The target is a PqqD family protein from unclassified Elusimicrobiota.

Target sequence: MKIKRNNKLPWRVIDDTVYIVNPASSYLYSLNPLGRRIWDLISKPVTLEFIIDKLYSEYDVDKETLKDDIEEFFRIMGTHHLIAN

Starting minibinder sequence: MSKKLSKKMKKEFKKLIRKKGGKELLEFIEKLVKEAKKRAKEKGRTPEEEFKDLLSELKDDIKYPMINFN

The predicted pose of the binder on its target:
Amino acid sequence: MKIKRNNKLPWRVIDDTVYIVNPASSYLYSLNPLGRRIWDLISKPVTLEFIIDKLYSEYDVDKETLKDDIEEFFRIMGTHHLIAN
Amino acid sequence: MSKKLSKKMKKEFKKLIRKKGGKELLEFIEKLVKEAKKRAKEKGRTPEEEFKDLLSELKDDIKYPMINFN
């Protein structure tokens, strides 16, 4: 179960913010700096567990809270078709 | 709130949306982000506030949901 970017969508980093466009829906998305970190990690297909472990090593946060936040983030990304698996 | 996009820029944006040109659209967004930073510095506001204001003038052509990691 690996997660990756939906490579069909154009995107660009502007001042540490990722902007992603879905031209078919006319939606513009932005990812804050923490969401951008996840975007960087999924440039190649990776497991959810890898992402949780990597971010846990980088942030001083409760692991269960981080896991819940990452899962919610990916649920939202999936709803908007920003990721693939 | 200040609505400072010219009619020419709005027309340009509508053409970019209709052509579905992602690269050109992102180049336009980058131009807006840079303009927002300039205006924010002049007004003592955050660049994000200015960017949202500028983009709100285009809301009939594009939707802007922000996705934040908590």

All structures and effects described here are computed predictions, and none rests on a binding measurement.

The first candidate applies E30Q/D61A to the starting binder, which serves as the parent until a candidate improves on it. E30, in the binder's second helix, forms a salt bridge with target R12 and rests against target I14, while loop residue D61 grazes target S26. In the model, the swaps render the binder much less sticky toward the target. Q30 retains I14 and a hydrogen bond to R12, A61 has no steady contact, and binder V33, L55 and I62 lose nonpolar contacts. Giving up the charge pair plausibly contributes, although neither swap is tested alone.

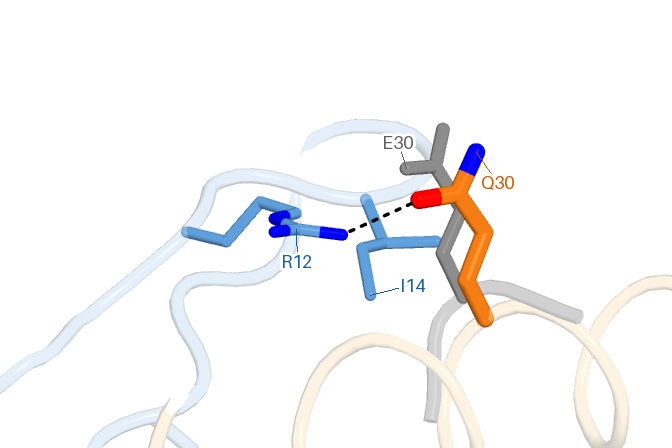
E30Q beside target R12 and I14, with the old side chain in gray, the new one in orange and target residues in blue. The close-ups each come from a single predicted structure, whose polar contacts are dashed; the description keeps to bonds found in a majority of the models.

I62W alters a binder loop residue that lies against target Y27 and L28. The swap likely disfavors complex formation. W62 reaches only L28, and binder L55 loses its own contact with that residue. The bulky indole may fit this spot less well than isoleucine.

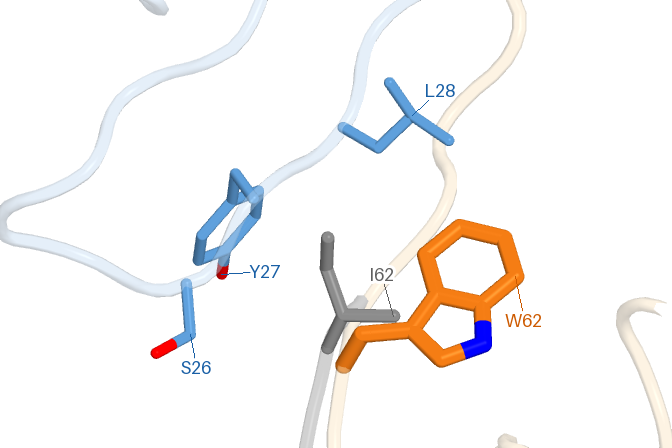
I62W with target S26, Y27 and L28.

L26M/F51V changes two helical positions. Binder L26 nestles among target P10, W11, R12, Y19 and V21, and F51, in the third helix, also meets target Y19. The pair appears detrimental to predicted binding. M26 trades Y19 for target I20, V51 only brushes Y19, and binder I29 loses it as well. Reduced burial of this tyrosine is a likely cause, which a new contact between binder I62 and target S26 does not offset.

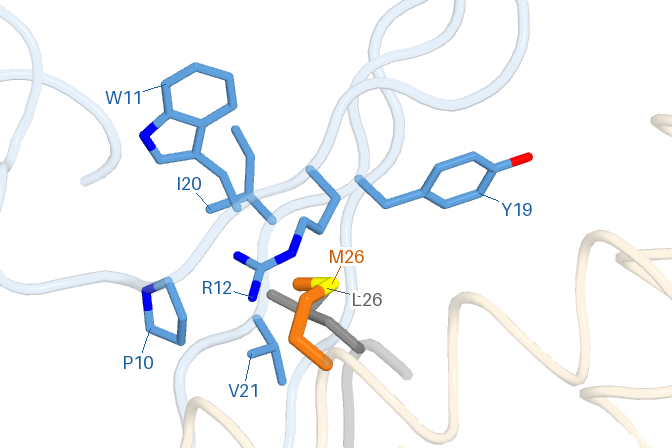
L26M with target P10, W11, R12, Y19, I20 and V21.

In E27R/Y64D, the old helical E27 lightly contacts target R12, while Y64, on the binder's strand, covers target L28 and S30 and hydrogen-bonds to the latter. Due to these swaps, the predicted interaction is severely undermined. R27 finds no steady partner, D64 scarcely reaches L28 or S30, and binder V33, L55 and I62 lose contacts. Both the loss of aromatic cover and a positive charge near R12 could be responsible.

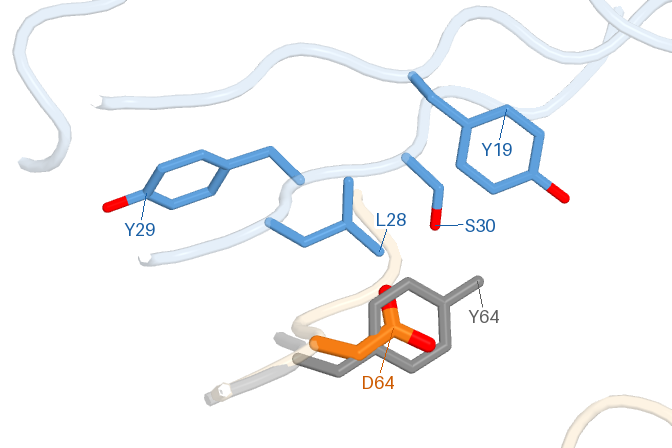
Y64D with target Y19, L28, Y29 and S30.

E30V/F51Y/I67G replaces the binder's salt-bridge partner for target R12, a ring against target Y19, and strand residue I67. That isoleucine sits among target Y29, L31, F73, I76 and M77 and pairs its backbone with target S30. Of parent and variant, the better predicted binder is by far the parent. The variant cannot be placed reliably on the target, so its contacts are unknown. Glycine would vacate a hydrophobic pocket and valine cannot form a salt bridge, but the effects are not separable.

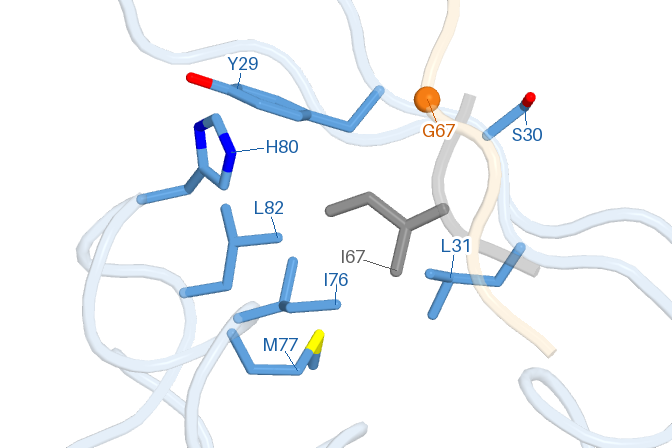
I67G with target Y29, S30, L31, I76, M77, H80 and L82.

M66E changes a binder strand residue that has only a glancing contact with target S30. The swap is predicted to render the binder stickier, and this candidate becomes the parent. E66 makes no steady target contact, though neighboring Y64 gains one with target Y29. The contacts do not clearly explain the gain; glutamate may simply suit a largely exposed position.

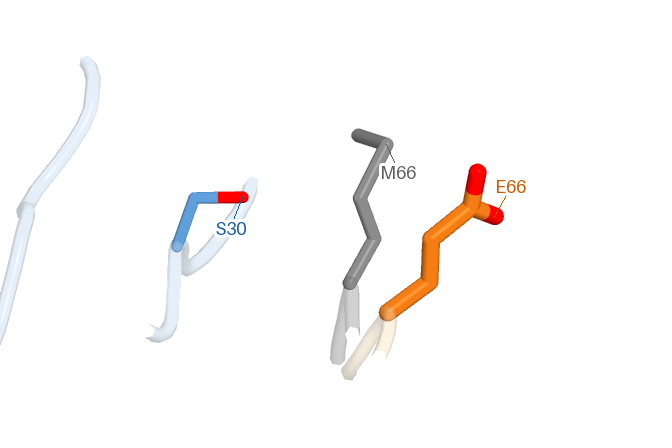
M66E with target S30.

In P65V/N68D, the binder's strand residue P65 lies against target Y27, Y29 and H80, and loop residue N68 skims target N32 and F73. The pair likely favors complex formation and is carried forward. V65 keeps the proline's partners and adds backbone hydrogen bonds with target L28 and S30, while D68 settles against N32. Binder I67 gains backbone pairing with S30 and contact with target M77, although it and Y64 lose target Y29. Unlike proline, valine has a backbone NH and suits a β-strand, so better strand pairing is a reasonable explanation, though D68 may contribute.

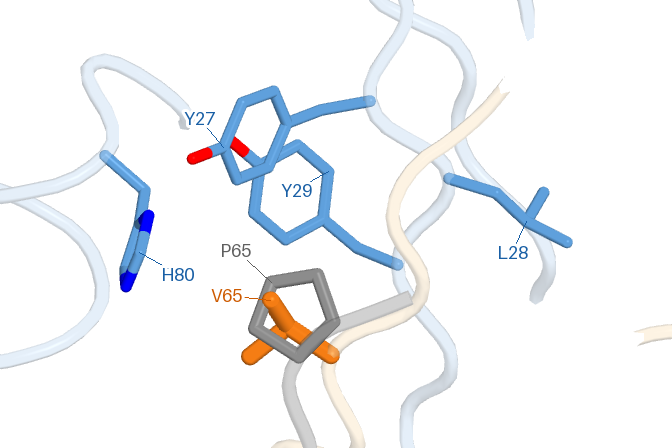
P65V with target Y27, L28, Y29 and H80.

L26Q/D61N/I67A alters the binder's leucine in the target patch around W11 and V21, the aspartate near target S26, and the isoleucine against target L31, F73, I76 and M77. The combination appears highly detrimental to predicted binding. No dependable bound arrangement emerges. Making one hydrophobic anchor polar while shortening another probably removes too much nonpolar contact.

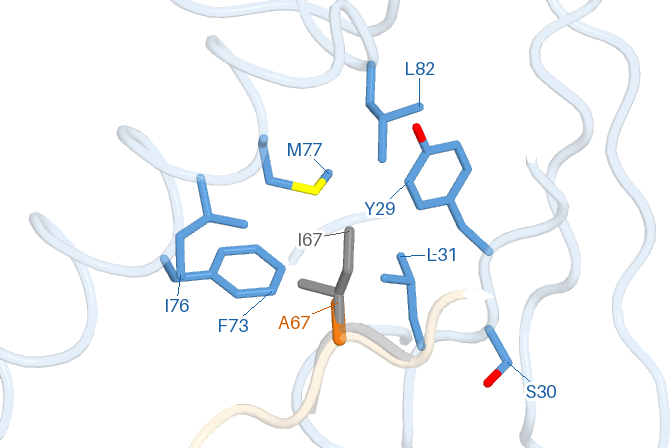
I67A with target Y29, S30, L31, F73, I76, M77 and L82.

I29R/V65A changes binder I29, which extends from the second helix to target Y19 and L28, and V65, which pairs with the target strand and contacts its Y27, Y29 and H80. Due to the swaps, the modelled interaction is greatly undermined. The binder's placement becomes uncertain. Arginine would bring charge onto a nonpolar surface, and alanine would cover less of the aromatic rings; either could account for the decline.

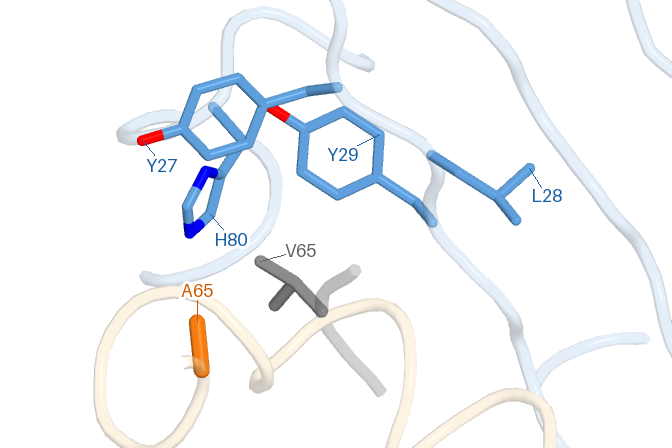
V65A with target Y27, L28, Y29 and H80, the variant being overlaid on the parent's pose.

In L16A/G21N/E27D, binder L16 in the first helix and G21 in the following loop have no steady target contact, and E27 just reaches target R12. Of the two designs, the variant is the better predicted binder, and it becomes the parent. D27 forms a salt bridge with R12, A16 and N21 stay off the interface, and binder I62 loses target Y27. The shorter acid may position its charge better, although indirect effects of the other swaps cannot be excluded.

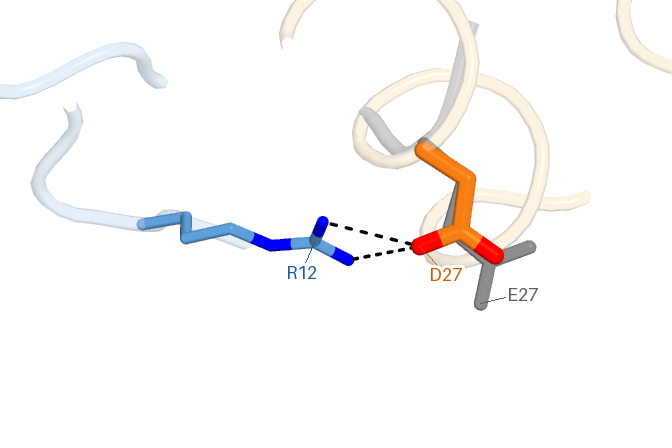
E27D with target R12.

L55M/I67W changes a residue of the binder's third helix that grazes target L28, along with the isoleucine seated against target L31, F73, I76 and M77. In the model, the pair renders the binder less sticky. M55 rests more fully on L28. W67 adds target Y29, H80 and L82 and a backbone bond with target N32, but loses F73, while binder V65 loses H80 and D68 loses N32. The indole seems to spread across the pocket at its neighbors' expense.

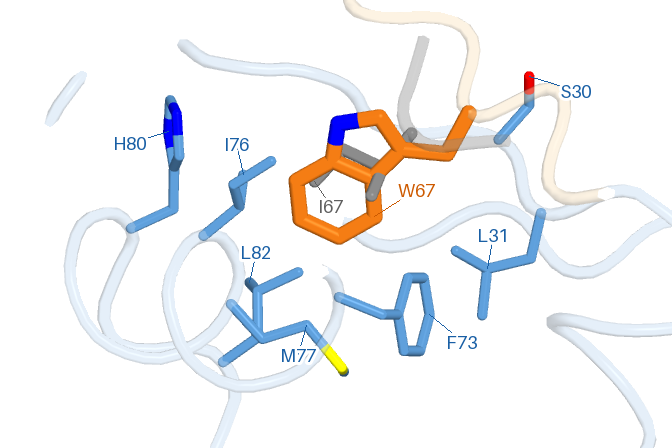
I67W with target S30, L31, F73, I76, M77, H80 and L82.

L26R acts alone on the binder leucine that contacts target P10, W11, R12, Y19 and V21. It likely disfavors complex formation, and by a wide margin. R26 keeps P10, W11 and R12 but loses Y19 and V21, and it places positive charge close to R12. Repulsion and lost hydrophobic contact together probably explain the drop.

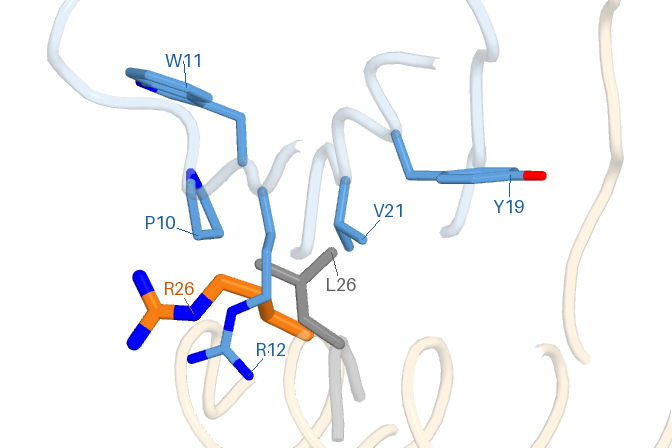
L26R with target P10, W11, R12, Y19 and V21.

L26I/I29Y/K63V changes the same leucine, binder I29 against target Y19 and L28, and strand residue K63, which pairs its backbone with target S26 and L28 and leans on target Y27. The set appears detrimental to predicted binding. V63 preserves the lysine's contacts, but I26 loses target P10, and the binder's new Y29 exchanges target Y19 for V21. Although binder F51 and L55 gain L28, the second helix seems to fit less well.

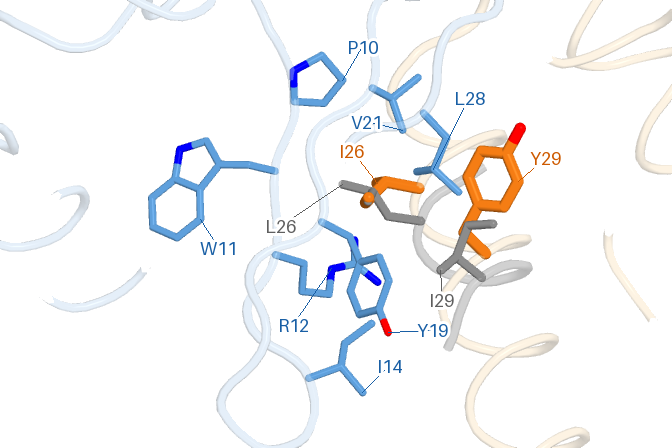
L26I/I29Y with target P10, W11, R12, I14, Y19, V21 and L28.

In V33K/D68N/F69I, the binder's helical V33 touches target I14 and Y19, and D68 touches target N32. Loop residue F69 hydrogen-bonds to N32 through its backbone and sits among target L34, I38, D69, I70 and F73. With these swaps, the predicted interaction is essentially undisturbed, and the parent is retained. N68 and I69 reproduce the old contacts, while K33 adds target D15 and a hydrogen bond to Y19. Lysine's aliphatic stem may substitute for valine, with the added polar contacts bringing no evident net gain.

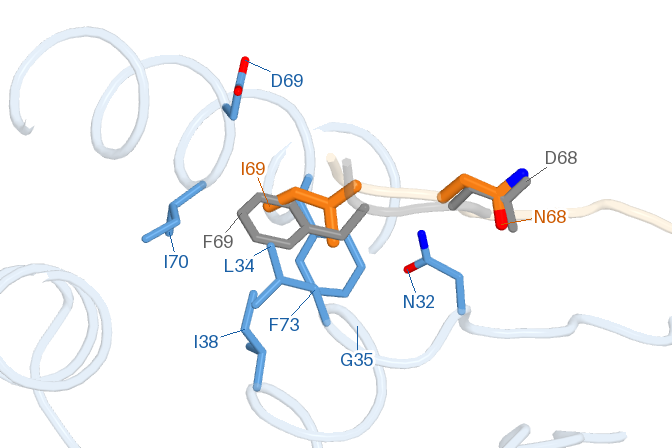
F69I/D68N with target N32, L34, G35, I38, D69, I70 and F73.

I67W by itself replaces the binder isoleucine that contacts target L31, F73, I76 and M77. Between parent and variant, the better predicted binder is the parent. W67 again reaches target Y29, H80 and L82 and bonds to the backbone of target N32, but it gives up F73 and M77. Binder V65 and D68 lose the same contacts as before. Tryptophan alone is thus enough to cause a decline, probably because it is too large to seat as isoleucine does.

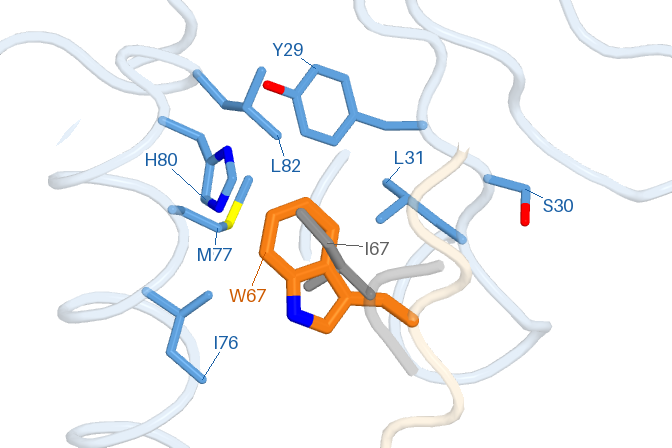
I67W with target Y29, S30, L31, I76, M77, H80 and L82.

K63L/F69I changes the binder's strand lysine beside target Y27 and its phenylalanine in the target pocket formed by L34, I38, I70 and F73. The pair is predicted to render the binder no more or less sticky, so the parent stays. Both new residues keep the existing contacts and backbone hydrogen bonds. Position 63 apparently works largely through its backbone, and position 69 seems to accept an aliphatic side chain as well as a ring.

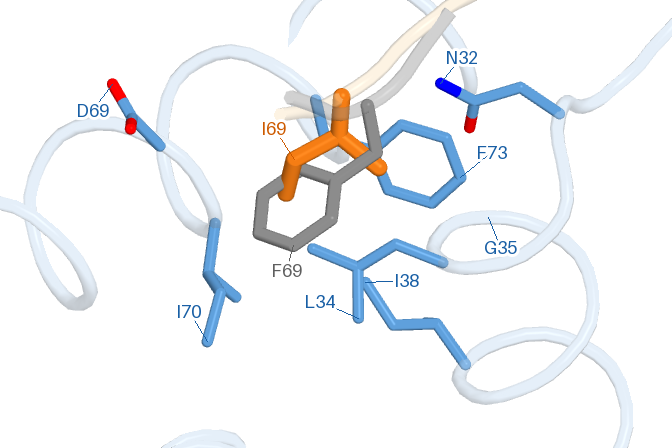
F69I with target N32, L34, G35, I38, D69, I70 and F73.

L26K/V33A/F69I combines that swap at 69 with changes to binder L26, in the target patch around W11 and V21, and V33, against target I14 and Y19. The combination likely disfavors complex formation strongly. I69 holds its contacts, but K26 retains only target P10, and A33 trades Y19 for target R12. Binder D27 loses its salt bridge, I29 loses Y19 and E30 loses I14, despite new contacts from the third helix. Lysine at 26 is the leading suspect, given the result with arginine, though V33A may add to the loss.

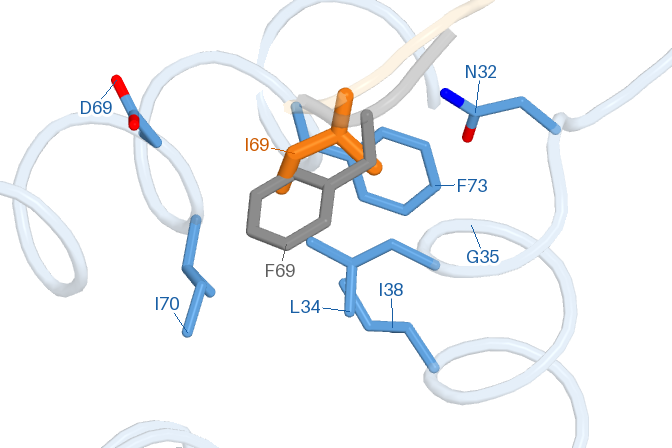
F69I with target N32, L34, G35, I38, D69, I70 and F73.

The best design overall carries L16A/G21N/E27D/P65V/M66E/N68D. It is predicted to bind far better than the starting design, with a confidently modelled interface.

Final sequence: MSKKLSKKMKKEFKKAIRKKNGKELLDFIEKLVKEAKKRAKEKGRTPEEEFKDLLSELKDDIKYVEIDFN

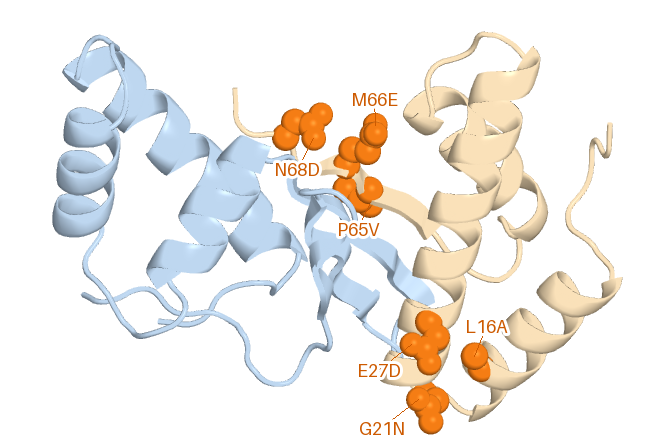
The final complex, with the target in pale blue, the binder in pale orange and side chains that differ from the start as orange spheres.

For this target, the predictions favor a helix that covers the patch around its Y19 with nonpolar side chains: leucine at binder position 26, supported by I29, V33 and the nearby F51. They also favor the acidic binder residues D27 and E30 facing target R12, and the best design keeps K37 opposite target D15. Positive charge at 26 is to be avoided, and even methionine or isoleucine there appears only in candidates predicted to be weaker.

The predictions further favor a binder strand paired with target S26 to S30, with isoleucine just before it at 62, tyrosine at 64, valine rather than proline at 65 and glutamate at 66. Position 67 is best served by isoleucine against target L31, F73, I76 and M77; tryptophan is disfavored, and glycine and alanine occur only in candidates predicted to be much weaker. Position 69 seems to accept phenylalanine or isoleucine, while 63 and 68 also look tolerant. At 62 and 67, the models favor a close fit over added bulk.